The target is a mechanosensitive ion channel from Roseomonas mucosa, and the sequence used here may represent a single domain of it.

Target sequence: MVEGPSLWSVLAETGAVDPAQPREQVRRVVLATGRDGCVAVLALGEIAPDFAGRPVLLALRMDGQALDPAALRLAVPGEVRGGRSVRDLARLEVLAPGEEPLPVPPGNAERH

The binding site combines an exposed strand edge, from Ala90 to Leu95, with a helix bearing Val10 and Thr14 and a nonpolar surface around Leu60 and Leu72. The starting design, a 66-residue minibinder, pairs its third strand with that edge.

Starting design: EEEEEEEIIVIPLPEPDDEGDQYFLVIRRRRRKKGKKTTRTTLDVKVFKSSEDVLEYVRELLEEAQ

All structures and shifts in binding described here come from prediction rather than measurement. Each mutant is made from, and compared with, the working design, meaning the best one so far. Changed residues always belong to the binder, and the partners they contact belong to the target.

## Positions 16 and 45

The first mutant combines p.Pro16Arg and p.Val45Leu. Pro16, in a loop, grazes Arg61, while Val45, on the third strand, packs against Leu92 and shares a backbone hydrogen bond with Ala90. The pair is computed to be favorable and becomes the working design. Arg16 forms a backbone hydrogen bond to Arg61, Leu45 keeps the valine's contacts, and binder Glu15 settles against Gly4 and Leu60. A better-seated loop may explain the gain.

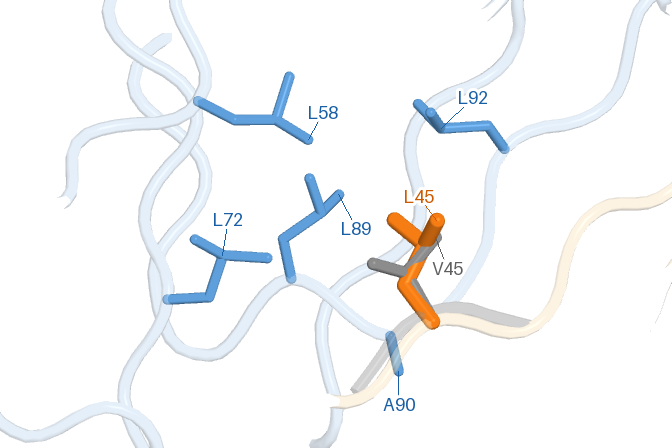
The p.Val45Leu change near target Leu72, Ala90 and Leu92, with the old side chain gray, the new one orange and target residues blue. Dashes in these pictures mark polar contacts in a single prediction; the description keeps to bonds found in a majority of the models.

## Positions 11 and 29

Ile11, on the first strand, rests on Glu13, and Arg29, on the second, hydrogen-bonds to the Thr14 backbone. Together, p.Ile11Tyr and p.Arg29Gln are computed to be strongly unfavorable. The binder adopts a different pose, with Tyr11 against Glu13 and Thr14 and Gln29 lacking a steady partner. Either the added bulk or the lost bond could be responsible.

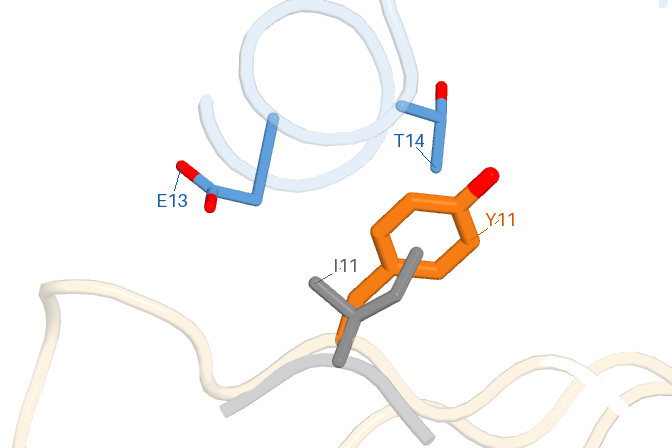
The p.Ile11Tyr change beside target Glu13 and Thr14, with the old binder laid onto the new pose.

## Positions 41 and 42

The changes p.Thr41Leu and p.Thr42Lys fall in the paired strand, where Thr41 touches Ala16 and bonds to the Val94 backbone, and Thr42 lies on Arg91 and Glu93. The result is computed to be unfavorable. The Val94 bond disappears and Lys42 brings positive charge close to Arg91, both of which plausibly loosen the pairing.

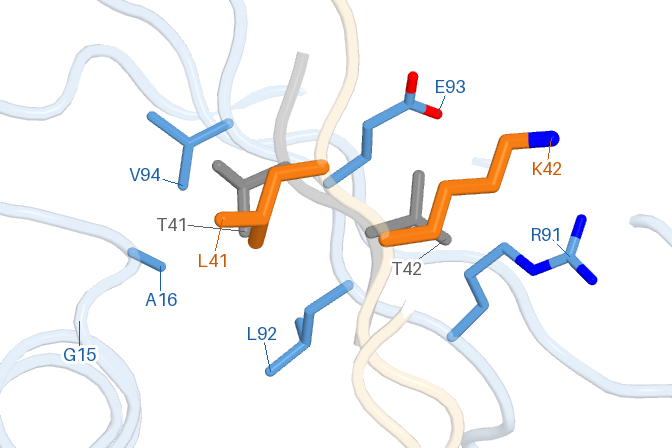
The p.Thr41Leu and p.Thr42Lys changes near target Ala16, Arg91, Glu93 and Val94.

## Positions 30 and 45

Here p.Arg30Lys alters a second-strand residue near the like-charged Arg91, and p.Leu45Val restores the original side chain against Leu92. The computed effect is neutral, so the working design stands. Lys30 has no steady contact, and Val45 retains Ala90 and Leu92. Valine and leucine both seem to fit, which hints that the earlier gain owes more to Arg16.

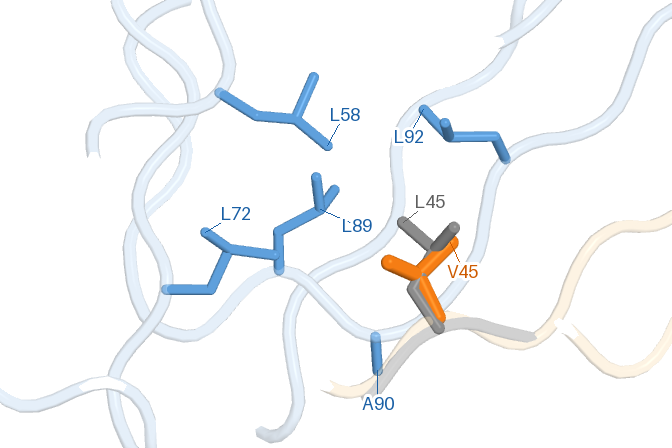
The p.Leu45Val change near target Leu72, Ala90 and Leu92.

## Positions 11 and 43

This mutant carries p.Ile11Arg and p.Leu43Asp. Ile11 lies on Glu13, while Leu43, in the paired strand, packs on Thr14 and Leu92 and bonds to the Leu92 backbone. The combination is computed to be markedly unfavorable. Arg11 only brushes the helix, Asp43 keeps just the backbone bond, and binder Glu15 leaves Gly4 and Leu60. Packing is lost at several places, so neither change can be blamed alone.

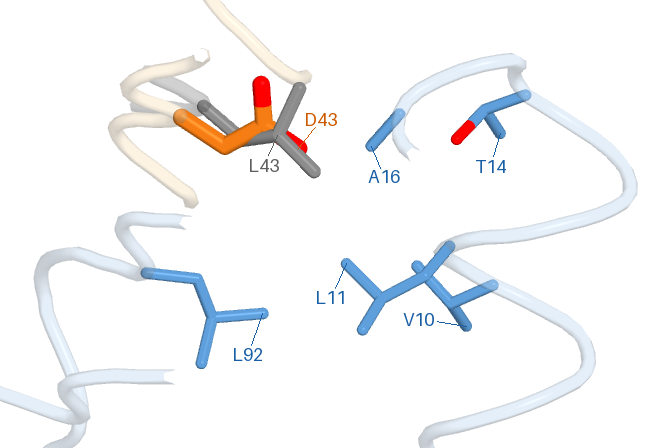
The p.Leu43Asp change near target Val10, Thr14 and Leu92.

## Positions 23 and 44

Tyr23 covers Leu60 from a loop, and Asp44, in the paired strand, forms a salt bridge with Arg91. Introducing p.Tyr23His and p.Asp44Glu is computed to be unfavorable. Both interactions vanish. The smaller, more polar histidine probably covers leucine poorly, and the longer glutamate may misplace its charge.

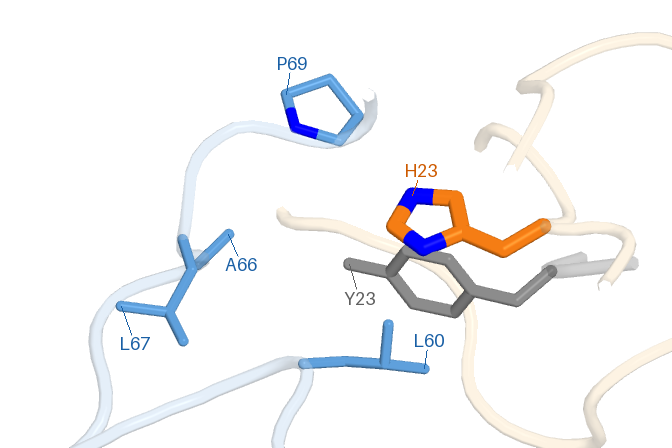
The p.Tyr23His change near target Leu60 and Pro69.

## Positions 23 and 45

With p.Tyr23Pro and p.Leu45Tyr, the mutant replaces the ring on Leu60 and the leucine on Leu92. It is computed to be highly unfavorable. Tyr45 reaches Leu72 as well as Ala90 and Leu92, but Pro23 has no steady partner, and binder Leu13 and Glu15 lose their packing. The bulkier residue at 45, the missing ring at 23, or both may unseat the loop.

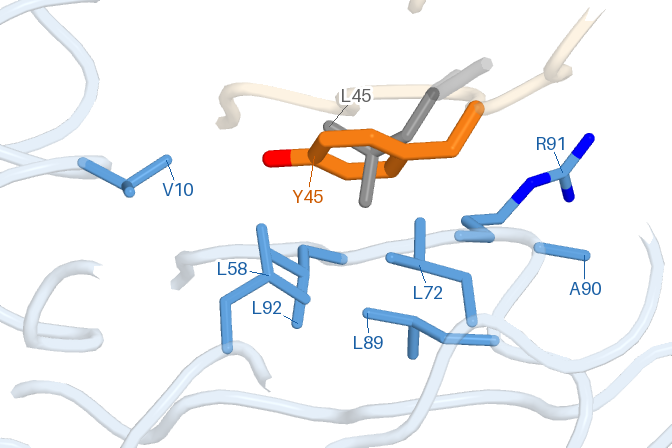
The p.Leu45Tyr change among target Leu72, Ala90 and Leu92.

## Positions 13 and 39

The changes p.Leu13Val and p.Thr39Lys affect a loop residue resting on Pro5 and a third-strand residue skimming Val94 to Ala96. Computed binding is essentially unchanged, and neither is kept. Lys39 packs on Glu100 and bonds to the Glu99 backbone, while Val13 withdraws from Pro5. Gains and losses may cancel, or these outlying contacts may matter little.

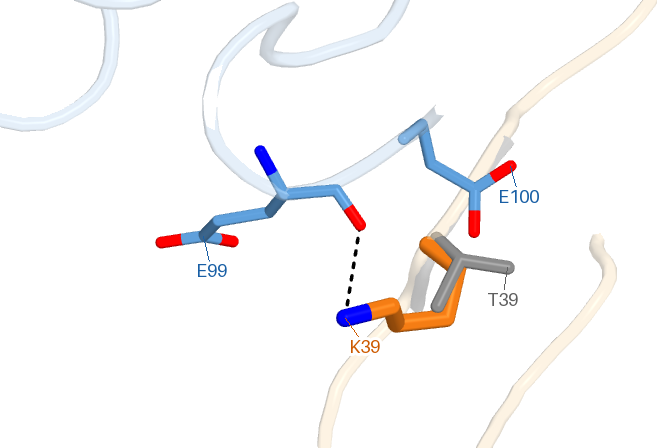
The p.Thr39Lys change beside target Glu99 and Glu100.

## Positions 13 and 25

Leu13 contacts Pro5, and Leu25, on the second strand, contacts Val10. Combining p.Leu13Tyr with p.Leu25Lys is computed to be very unfavorable. Yet Tyr13 adds packing on Leu60, and Lys25 keeps Val10 while forming a salt bridge with Glu13. The contacts offer little explanation, although placing a charge against nonpolar surface may cost more than the bridge returns.

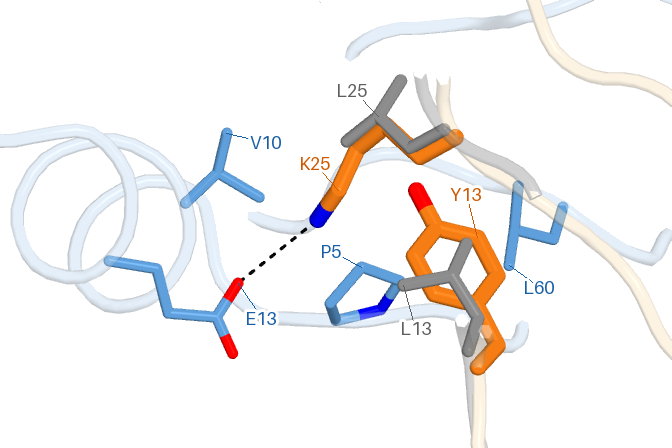
The p.Leu13Tyr and p.Leu25Lys changes near target Pro5, Val10, Glu13 and Leu60.

## Positions 37 and 43

Lys37, on the third strand, pairs with Glu99 but lies near Arg27, and Leu43 sits on Thr14 and Leu92. The mutant bearing p.Lys37Asn and p.Leu43Asp is computed to be neutral and is not retained. Asn37 loses both attraction and repulsion. Asp43 now packs on Leu92 and keeps its backbone bond, while binder Arg29 closes on Thr14 and Ala16. Aspartate can thus be accommodated, which casts suspicion on Arg11 in the earlier pairing.

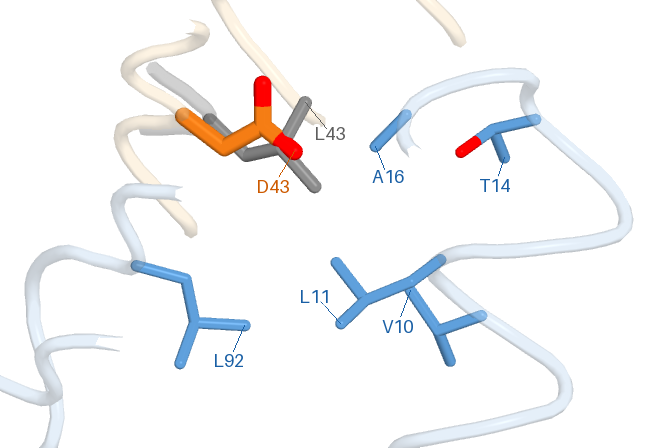
The p.Leu43Asp change beside target Thr14, Ala16 and Leu92.

## Positions 18 and 30

The change p.Asp18Glu lengthens a loop residue bridged to Arg61, and p.Arg30Glu reverses the charge near Arg91. The pair is computed to make no appreciable difference and is set aside. Glu18 preserves the salt bridge, suggesting that either acid serves, whereas Glu30 finds no steady partner.

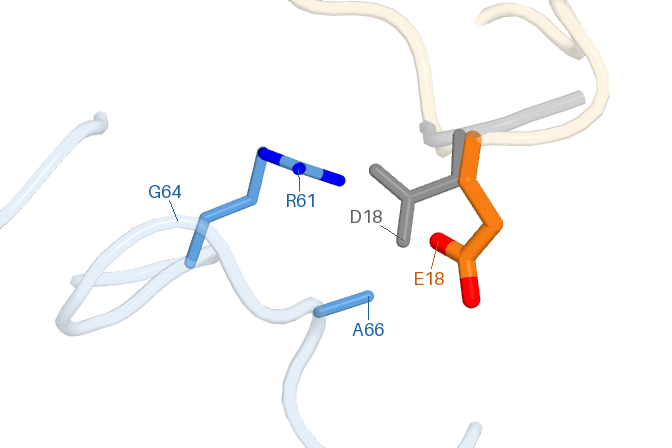
The p.Asp18Glu change beside target Arg61.

## Positions 15 and 57

This mutant joins p.Glu15Leu, at a loop residue lying on Gly4 and Leu60, with p.Tyr57Glu, at a helix residue with no steady target contact. It is computed to be favorable and becomes the working design. Leu15 packs on Glu3, Leu60 and Arg61, and binder Leu25 and Leu45 engage Leu72, the former leaving Val10. Glu57 remains off the interface. The likelier cause, though not isolated, is leucine, which suits Leu60 and removes a negative charge near Glu3.

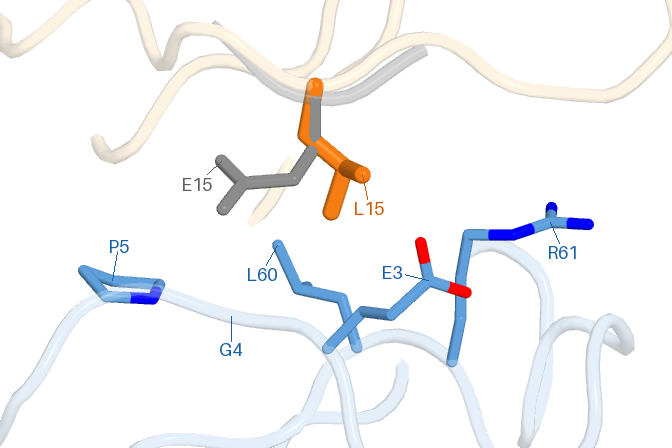
The p.Glu15Leu change among target Glu3, Leu60 and Arg61.

## Positions 32 and 43

Arg32, on the second strand, grazes Glu100, and Leu43 packs on Thr14 and Leu92. The changes p.Arg32Glu and p.Leu43Phe are computed to be unfavorable. Phe43 extends to Val10, Leu11 and Ala16, but binder Leu25 loses Leu72 and Glu32 makes no steady contact. The ring may wedge the surfaces apart, or the new acid may be ill suited to the region of Glu100.

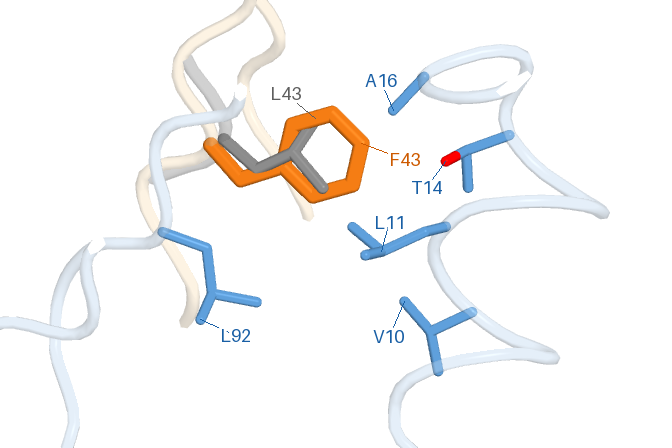
The p.Leu43Phe change among target Val10, Leu11, Thr14, Ala16 and Leu92.

## Positions 11 and 33

By this stage Ile11 only skims Glu13 and Thr14, and Lys33, on the second strand, has no steady partner. With p.Ile11Leu and p.Lys33Ile, the computed outcome is neutral, and the working design is unaltered. Each new residue behaves like the old. Leucine, being close to isoleucine in size and character, seems to fit where tyrosine and arginine may not.

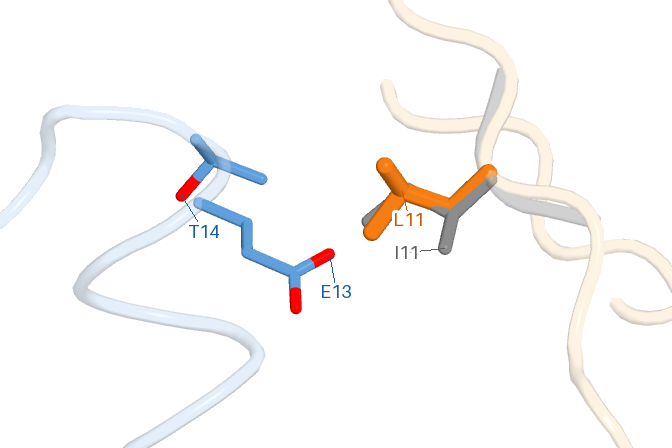
The p.Ile11Leu change beside target Glu13 and Thr14.

## Positions 23 and 45 revisited

The changes here are p.Tyr23Leu and p.Leu45Phe. Tyr23 now packs on Leu60 and Arg61, while Leu45 touches Leu72, Arg91 and Leu92 and makes backbone bonds to Arg35 and Ala90. The mutant is computed to be strongly unfavorable. Phe45 spreads to Leu58 and Leu89 but loses the Arg35 bond, and Leu23 hardly reaches Leu60. Wider contact at 45 may reflect crowding rather than fit.

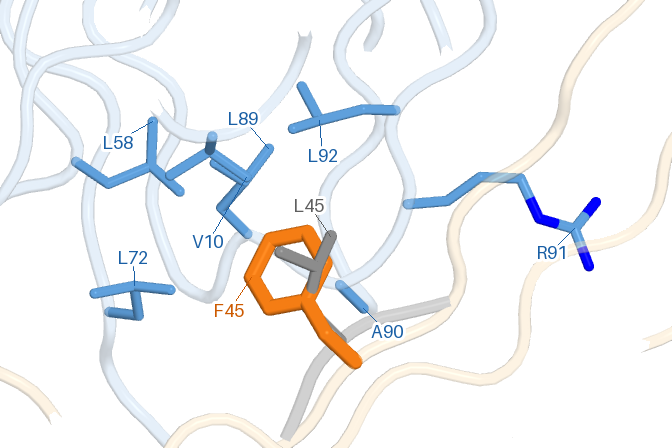
The p.Leu45Phe change among target Leu58, Leu72, Leu89 and Leu92.

## Positions 15 and 45

Aromatic rings enter through p.Leu15Phe and p.Leu45Tyr, replacing the leucine on Glu3, Leu60 and Arg61 and the leucine on Leu72, Arg91 and Leu92. A large unfavorable effect is computed. Phe15 shifts toward Gly4 and Pro5, Tyr45 loses Leu72 and Arg35, and binder Leu25, Leu43 and Val47 each give up a packing partner. Since Tyr23 is intact, suspicion of bulk at 45 grows, although Phe15 may contribute.

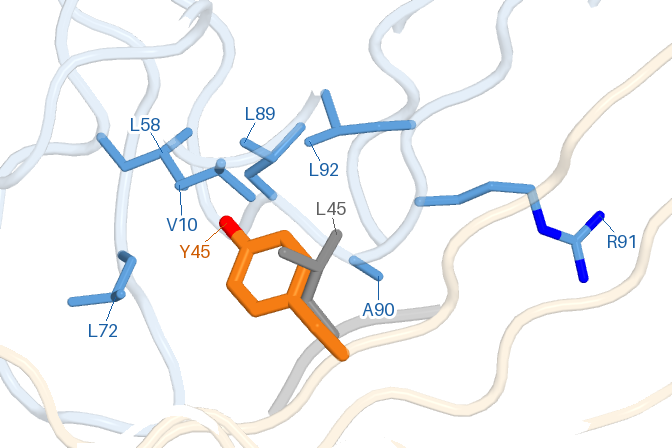
The p.Leu45Tyr change near target Leu89, Ala90 and Leu92.

## Positions 30 and 31

On the second strand, Arg30 lies near Arg91, and Arg31 brushes Thr14 and Gly15. The changes p.Arg30Gln and p.Arg31His are computed to be neutral and are not carried forward. Gln30 has no steady contact, and His31 merely grazes Gly15. Position 30 appears indifferent to charge.

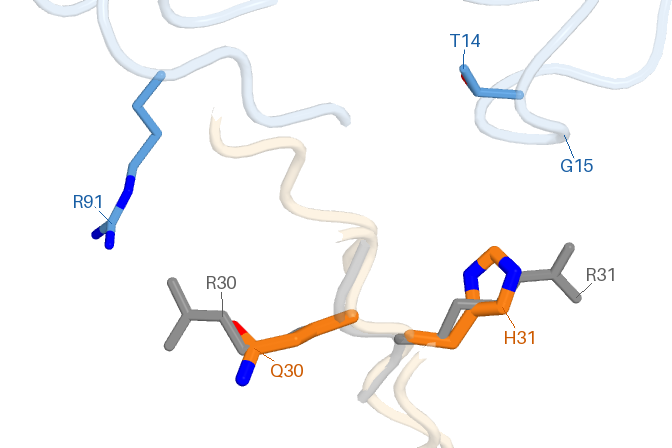
The p.Arg30Gln and p.Arg31His changes near target Thr14, Gly15 and Arg91.

## Positions 18 and 45

Amides replace the acid bridged to Arg61 and the leucine against Leu72 and Leu92 in p.Asp18Asn and p.Leu45Gln. This pairing is computed to be severely unfavorable. The pose changes, leaving Asn18 without a partner and Gln45 hydrogen-bonded to Ser9 instead of the strand edge. Losing a salt bridge and a nonpolar anchor together probably destabilizes the original arrangement.

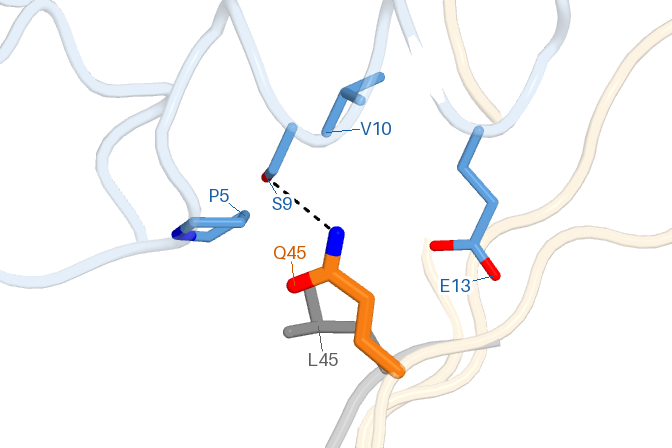
The p.Leu45Gln change near target Ser9 and Val10, with the old binder laid onto the new pose.

## Positions 32 and 37

The changes p.Arg32Lys and p.Lys37Tyr alter a glancing contact with Glu100 and a salt bridge with Glu99. The computed effect is negligible, so the working design remains. Lys32 has no steady partner, and Tyr37 only brushes Glu99. That bridge seems dispensable, perhaps because it is exposed to solvent.

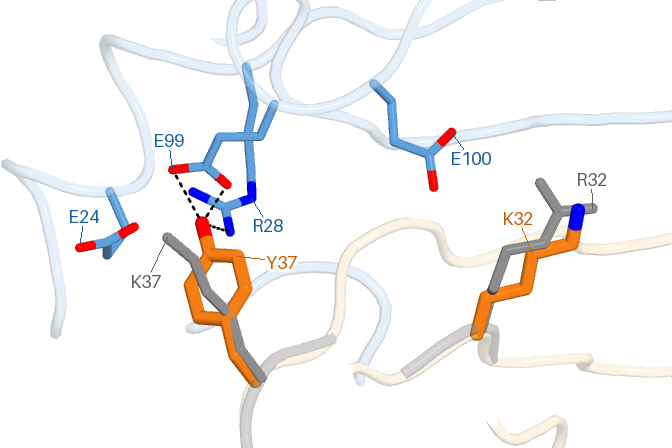
The p.Arg32Lys and p.Lys37Tyr changes near target Glu99 and Glu100.

## What the predictions favor

The best design overall carries p.Glu15Leu, p.Pro16Arg, p.Val45Leu and p.Tyr57Glu. Its predicted binding is far better than that of the starting design, and its interface is modelled with confidence.

Final design: EEEEEEEIIVIPLPLRDDEGDQYFLVIRRRRRKKGKKTTRTTLDLKVFKSSEDVLEEVRELLEEAQ

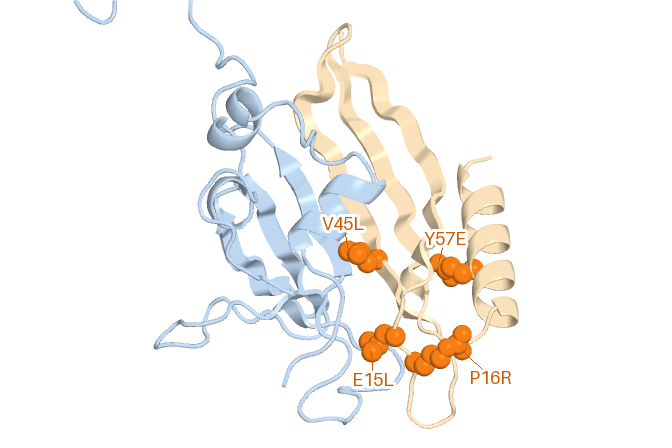
The whole final complex, with the target pale blue, the binder pale orange and the side chains that differ from the start as orange spheres.

Because changes come in pairs, preferences at single positions remain inferences. The predictions favor a binder whose residues 41, 43 and 45 pair through their backbones with target Val94, Leu92 and Ala90. Along this strand they favor threonine at 41 and 42, aspartate at 44 facing Arg91, and a medium aliphatic side chain, leucine or valine, at 45. Leucine suits 43, although aspartate is tolerated in one setting.

Around target Leu60 and Arg61, the preferred binder has leucine at 15, arginine at 16, an acid at 18 and tyrosine at 23. Aliphatic residues at 11 and 25 complete the nonpolar face, while positions 30, 31, 33 and 37 appear permissive.

The predictions argue against aromatic or polar residues at 45, a ring at 43, tyrosine or arginine at 11, lysine at 25 or 42, and replacement of Tyr23. On this target they favor side chains that fit while preserving the strand pairing over larger ones that simply touch more surface.